# A nanobody interface with a RelE/StbE toxin

The target was a RelE/StbE replicon stabilization toxin from Archaeoglobaceae: MSFKVELSERAVKDLKKFGKKDLERVFKTIEKLDDPFSLDIKKIKGNIYRVKAGRKIRLIIEIDFKEMTVLVARIDWRDRVYDRL

The starting binder was a nanobody: QVQLQESGGGLVQAGGSLRLSCTTSGRTSSINVLSWFRQAPGEEREFVGAILVDTDIAYYADSVKGRFTISRDNAKNTFYLQMNSLKTEDTAVYYCAANSRSSTNTRADAYDYWGQGTQVTVSS

The two are predicted to dock like this:
Amino acid sequence: MSFKVELSERAVKDLKKFGKKDLERVFKTIEKLDDPFSLDIKKIKGNIYRVKAGRKIRLIIEIDFKEMTVLVARIDWRDRVYDRL
Amino acid sequence: QVQLQESGGGLVQAGGSLRLSCTTSGRTSSINVLSWFRQAPGEEREFVGAILVDTDIAYYADSVKGRFTISRDNAKNTFYLQMNSLKTEDTAVYYCAANSRSSTNTRADAYDYWGQGTQVTVSS
């Protein structure tokens, strides 16, 4: 069973803060979000989860089980990703 | 609404290079992702790479990393696939595709608009 993966406008802009190696880790993680529970995810609240992209980077995702979509809402350093949630 | 047209395909020897172009027209302001796919006979379309329009950040399938590069020329409504160090397994019909959503999915069914395809043949 496979999810459609989308990035929010904010998440697309968030990508600018990362260099080439970190972007590769982020995109590798995003590729796996078509099966989000194969990853080490943590429920934050409701349909919102956190996903690790290596040691330093976190993705905030929203999972819609009815539409089978994963929306990447934010991408940030682990120390910053929960700001303004 | 959005039309895509590939060009630049052809016959090239292994180890050579080729540059594909994709010209976009129509409601191009609504496009968020531009991508390249390829399809060999009897196979499904395979993701090659994509570029995010807002940021010009590109990402690639593992099979082409380091050999292929995507770039854009906004002034010409054109984006490119530069293919270097070509191998016989790169032989395929290459398609450009576009999505109005910021989908980064490597699956073909995530893309709304498609070109007609251009043949690339890599000979040994």

The site combined a helical face of the target, including V12, L15, K16, F27 and E31, with a strand running from K4 to L7. The binder's CDR2 loop lay against the helices, its CDR3 loop followed the strand, and its framework D62 formed a salt bridge with target K28. Numbering is sequential along each chain, not by an antibody scheme. All structures and binding outcomes here were computed, and none was measured.

## CDR2 and the helical face

The first variant combined T to R at position 55, I to E at position 57 and Y to I at position 59. Its predicted binding outlook was strongly negative. Binder T55 had rested on target V12 and K16, I57 on target L15, K16 and F27, and Y59 on target F27. No reliable pose emerged, plausibly because charged groups suited this largely nonpolar patch poorly.

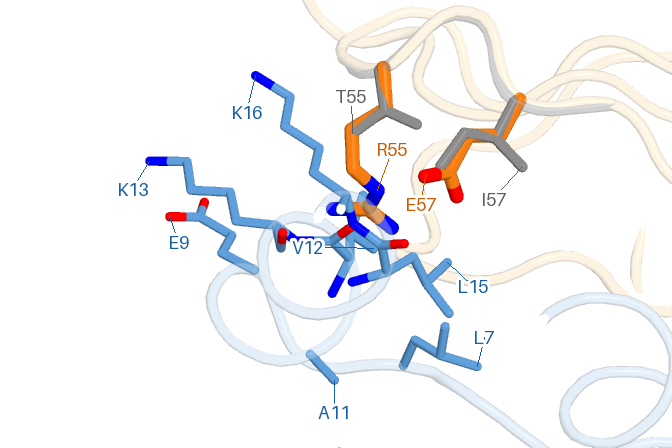
T to R at 55 and I to E at 57 are overlaid on the earlier pose near target V12, L15 and K16, with old side chains gray, new ones orange and target residues blue. Each close-up shows one of several predicted models, with close polar atoms joined by dashes; some don't hold up in repeat predictions, and the text doesn't count them.

Modelling L to V at position 52 with D to Y at position 54 suggested far poorer binding. Binder L52 had only grazed target V12, L15 and F27, and D54 had grazed target V12 and K13. The variant could not be placed with confidence, and such light contacts did not explain the loss.

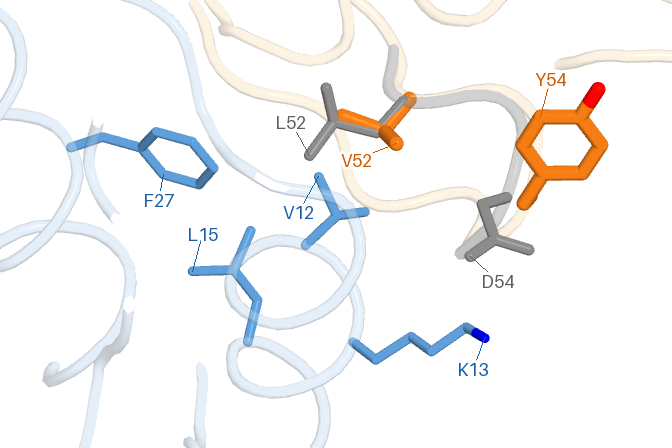
D to Y at 54 and L to V at 52 are overlaid on the earlier pose near target V12, K13 and F27.

The variant with Y to P at position 59 and R to L at position 101 was predicted to bind much worse. Its pose was uncertain. Proline removed the ring that met target F27 and may have distorted the backbone, while leucine removed a positive charge near target E6.

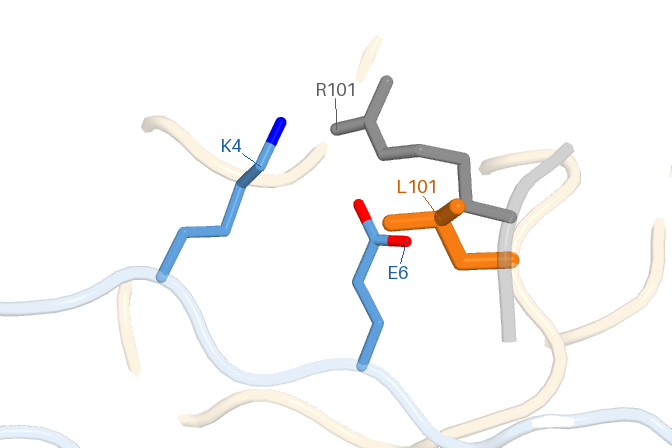
R to L at 101 is overlaid on the earlier pose near target K4 and E6.

For I to E at position 57 with T to A at position 104, the computed verdict was sharply worsened binding. No dependable pose was found. Glutamate presumably fitted badly against target L15 and F27, since burying a carboxylate is costly, and alanine offered less surface to target L7. The starting design remained the running best.

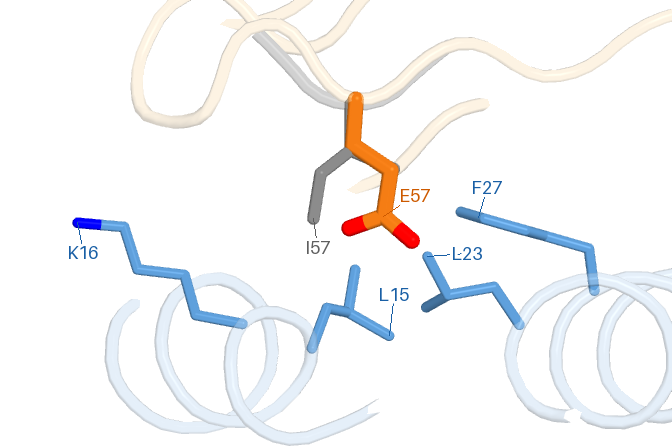
I to E at 57 is overlaid on the earlier pose near target L15, K16 and F27.

## Where the strand meets the helices

The variant with T to I at position 55, T to V at position 104 and T to R at position 106 was expected to bind more strongly, and became the running best. Binder I55 added target L15 to its contacts. V104, with a methyl replacing threonine's hydroxyl, kept target L7, reached V5 and I30, and made a backbone hydrogen bond with V5. R106 stayed against target E31 and added a salt bridge to it. Elsewhere, binder I57 reached target L23 and binder N105 met target K4. Each swap suited its surroundings chemically, but none could be credited alone.

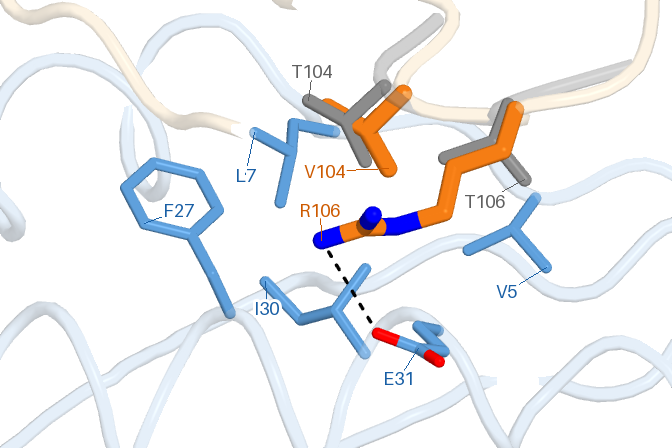
T to V at 104 and T to R at 106 are shown with target V5, L7, I30 and E31.

Through I to V at position 55 and Y to F at position 111, the binder's predicted affinity rose, and both swaps were carried forward. Binder V55 retained target V12 and K16 but gave up L15, while neither residue at 111 touched the target consistently. The contacts left this gain unexplained.

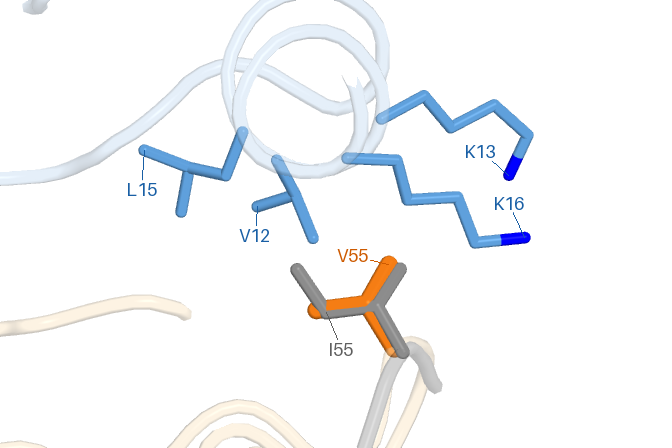
I to V at 55 is shown with target V12, L15 and K16.

With Y to I at position 59 and S to H at position 103, the modelled binding outlook was strongly negative. Binder Y59 had leaned on target F27, whereas S103 had merely brushed target V5 and E6. Either the lost ring or new bulk beside the strand could have mattered, but the pose was too uncertain to tell.

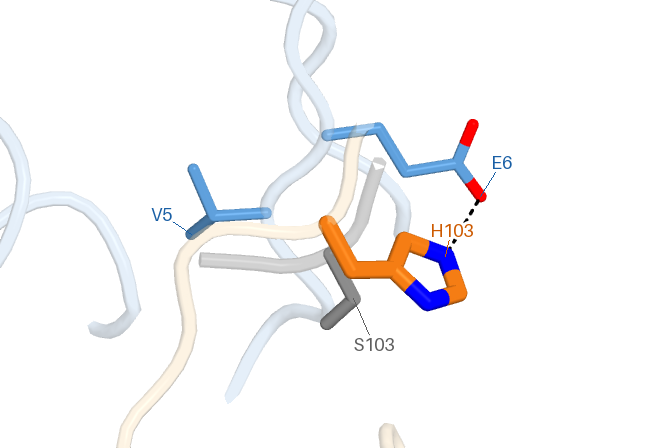
S to H at 103 is shown with target V5 and E6.

Modelling R to K at position 101 with N to R at position 105 suggested poorer binding. Binder K101 gained a salt bridge with target E6, but R105 lacked asparagine's hydrogen bonds to the backbone of target F3 and V5. Binder V104 reached target F27 while losing V5, and R107 lost its bond to target S2. The new ion pair apparently could not offset a loosened hold on the strand.

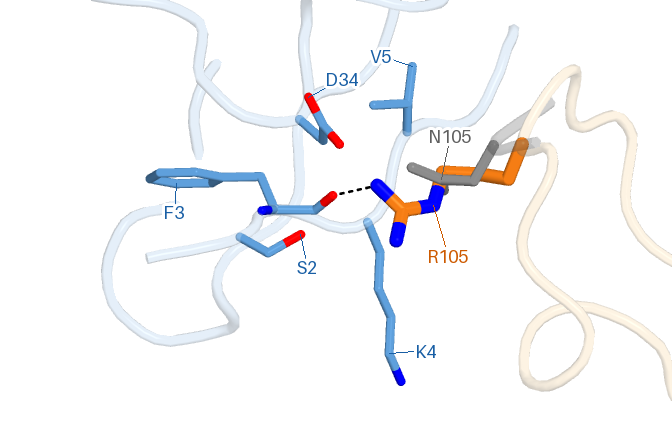
N to R at 105 is shown with target F3, K4 and V5.

The variant with V to D at position 55 and S to K at position 102 was predicted to bind far worse. Binder D55 kept target V12 but lost K16 despite their opposite charges, and binder I57 lost target L23. K102 preserved the backbone bond with target L7, although its packing moved from L7 to V12. Both swaps put charge against that nonpolar valine, a likely penalty.

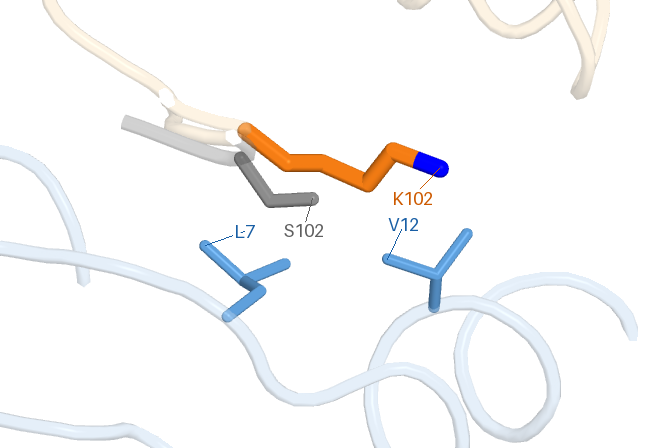
S to K at 102 is shown with target L7 and V12.

For L to I at position 52 with S to N at position 102, the computed verdict was greatly improved binding, making this the running best. Binder I52 lay against target F27, as leucine had. N102 kept serine's contacts with target L7, added a side-chain hydrogen bond to its backbone, and reached target V12. Binder R106 also bonded to the backbone of target F27, and binder K65 no longer sat near the like charge of target K28. The neutral amide offered an attractive explanation, although its effect was not isolated.

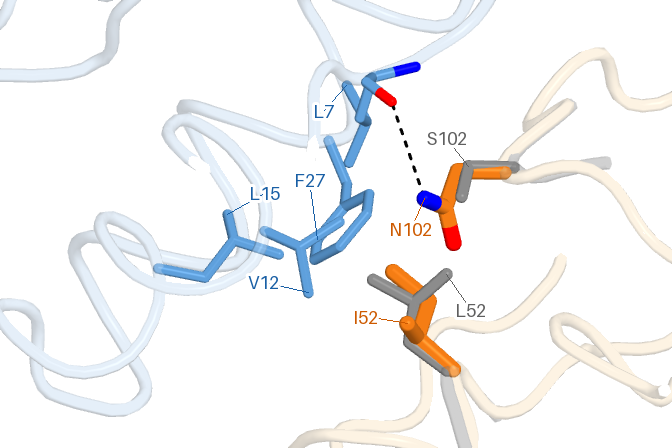
S to N at 102 and L to I at 52 are shown with target L7, V12 and F27.

The variant with I to R at position 52 and V to I at position 55 was expected to bind much less strongly. It had no trustworthy pose. Because isoleucine at 55 had been accommodated earlier, the likelier cause was the long, charged arginine where binder I52 had met target F27.

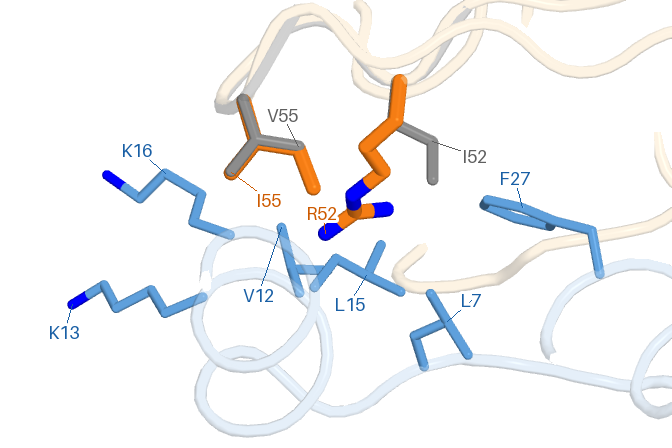
V to I at 55 and I to R at 52 are overlaid on the earlier pose near target V12, K16 and F27.

## The strand backbone and the surface around target F27

Through N to D at position 102 and N to G at position 105, predicted affinity fell steeply. No pose could be settled on. Both binder asparagines had hydrogen-bonded to the target backbone, N102 at L7 and N105 at F3 and V5. Aspartate lacks the amide's hydrogen donor and glycine has no side chain, so those bonds were probably forfeited.

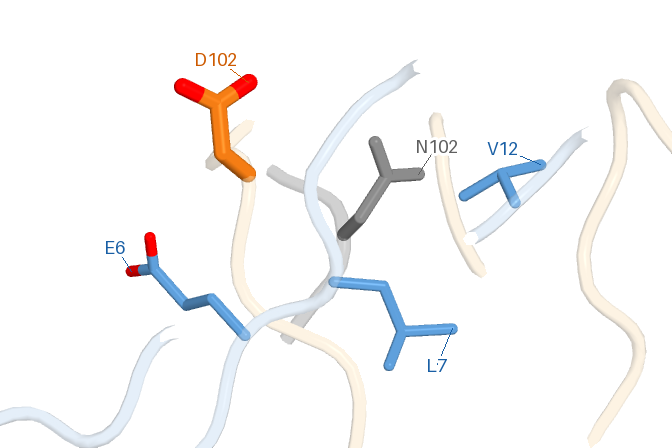
N to D at 102 is overlaid on the earlier pose near target E6, L7 and V12.

With Y to R at position 59 and R to Y at position 107, the predicted binding outlook was strongly negative. Binder R59 still touched target F27, and Y107 traded a hydrogen bond with target S2 for packing there and a bond to the F3 backbone. Binder R106 lost its bond to target F27. These modest changes did not fully explain so large a decline.

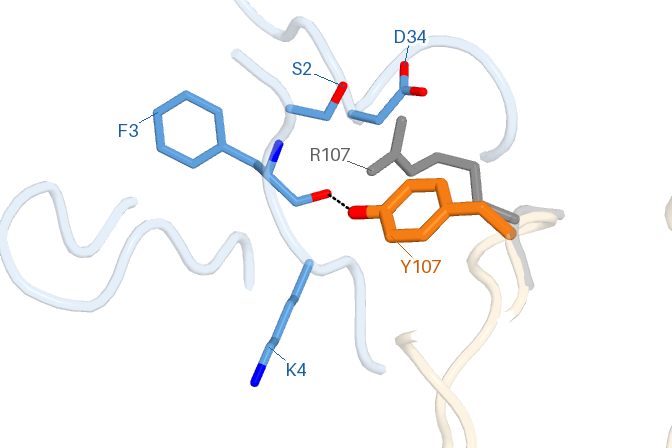
R to Y at 107 is shown with target S2 and F3.

Modelling I to T at position 52, D to Y at position 54 and Y to F at position 59 suggested far poorer binding. The pose shifted. Binder T52 kept target F27, Y54 settled on target V12 and L15, and F59 moved from target F27 to E31. Binder V55 left target V12 for L15, L23 and F27, while I57 lost target L15 and D62 lost its salt bridge. The bulky Y54 may have displaced the loop.

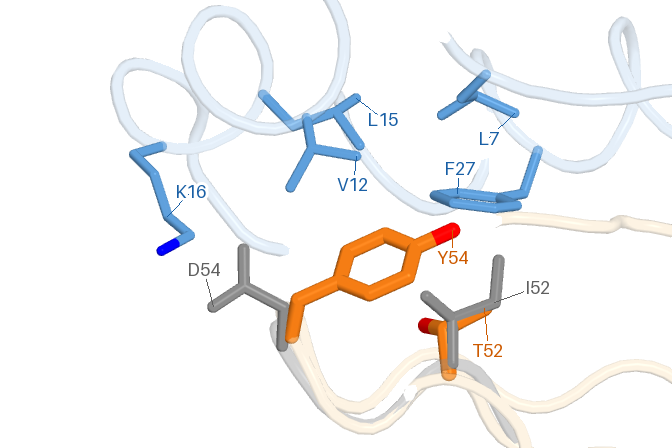
D to Y at 54 and I to T at 52 are shown near target V12, L15 and F27, with the old binder overlaid on the new pose.

The variant with V to W at position 55 and N to L at position 105 was predicted to bind much worse. Its placement was unresolved. Tryptophan may have been too large beside target V12 and K16, and leucine could not reproduce asparagine's bonds to the target backbone.

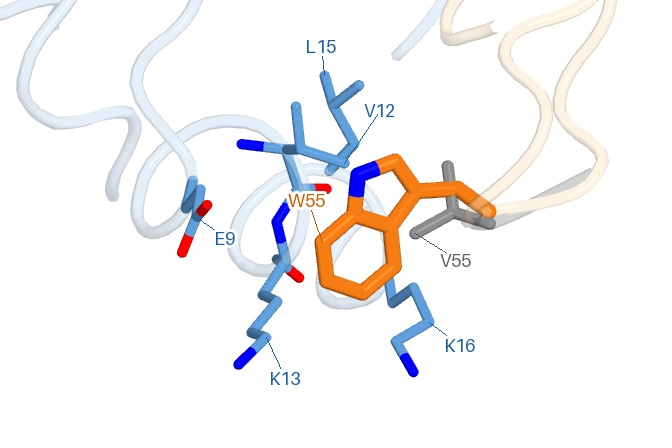
V to W at 55 is overlaid on the earlier pose near target V12 and K16.

For Y to V at position 59 with R to H at position 101, the computed verdict was greatly worsened binding. Binder R101 had by now formed a salt bridge with target E6, whereas H101 made no lasting contact. V59 still met target F27, but binder I57 lost it, and binder K65 again approached target K28. Binder V104 and N105 also lost some contact with target V5 and F3 respectively, suggesting that both loops had loosened.

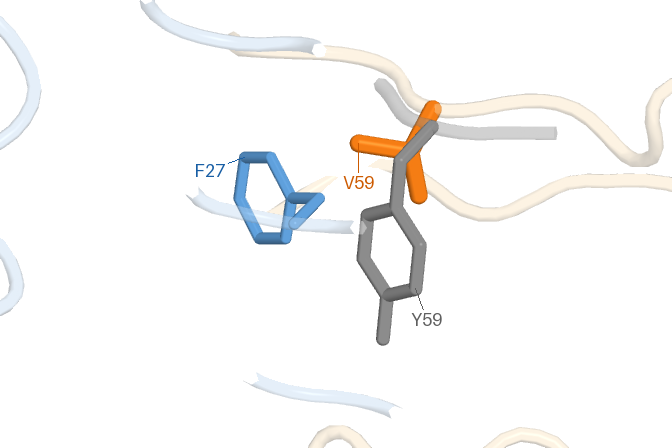
Y to V at 59 is shown with target F27.

The variant with N to I at position 102, S to I at position 103 and N to Y at position 105 was expected to bind far less strongly. Binder I102 kept target V12 and the backbone pairing with L7 but lost the side-chain bond. I103 met target E6, and Y105 exchanged bonds to target F3 and V5 for a bond to S2 and contact with D34. Binder R106 and R107 also lost hydrogen bonds. Added bulk seemed a poor substitute for the amides.

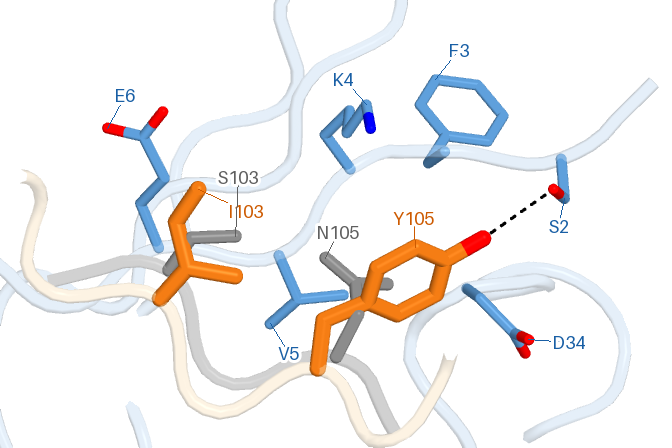
N to Y at 105 and S to I at 103 are shown with target S2, K4, E6 and D34.

## The interface as a whole

The best design overall carried I52, V55, N102, V104, R106 and F111: QVQLQESGGGLVQAGGSLRLSCTTSGRTSSINVLSWFRQAPGEEREFVGAIIVDVDIAYYADSVKGRFTISRDNAKNTFYLQMNSLKTEDTAVYYCAANSRNSVNRRADAFDYWGQGTQVTVSS

It was predicted to bind far better than the starting design, with a confidently modelled interface.

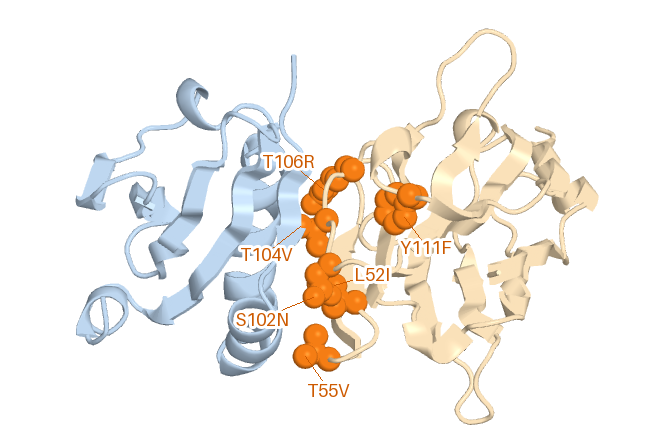
The final complex is shown with the target pale blue, the binder pale orange and side chains that differ from the start as orange spheres.

On the helical face, the predictions favored moderately sized hydrophobic side chains at binder positions 52, 55 and 57, covering target V12, L15, K16, L23 and F27. They also favored keeping binder Y59 against target F27, since every variant replacing it fared far worse, though always alongside other swaps.

Along the strand, they favored asparagines at binder positions 102 and 105 to hydrogen-bond with the target backbone, and valine at 104 against target V5, L7 and I30. Around this core, binder D62, R101 and R106 complemented the charges of target K28, E6 and E31, and binder R107 bonded to target S2. The predictions argued against charge at 52, 55 or 57, large rings at 54 or 55, and replacing either asparagine. Because swaps always came in combination, these preferences remained inferences.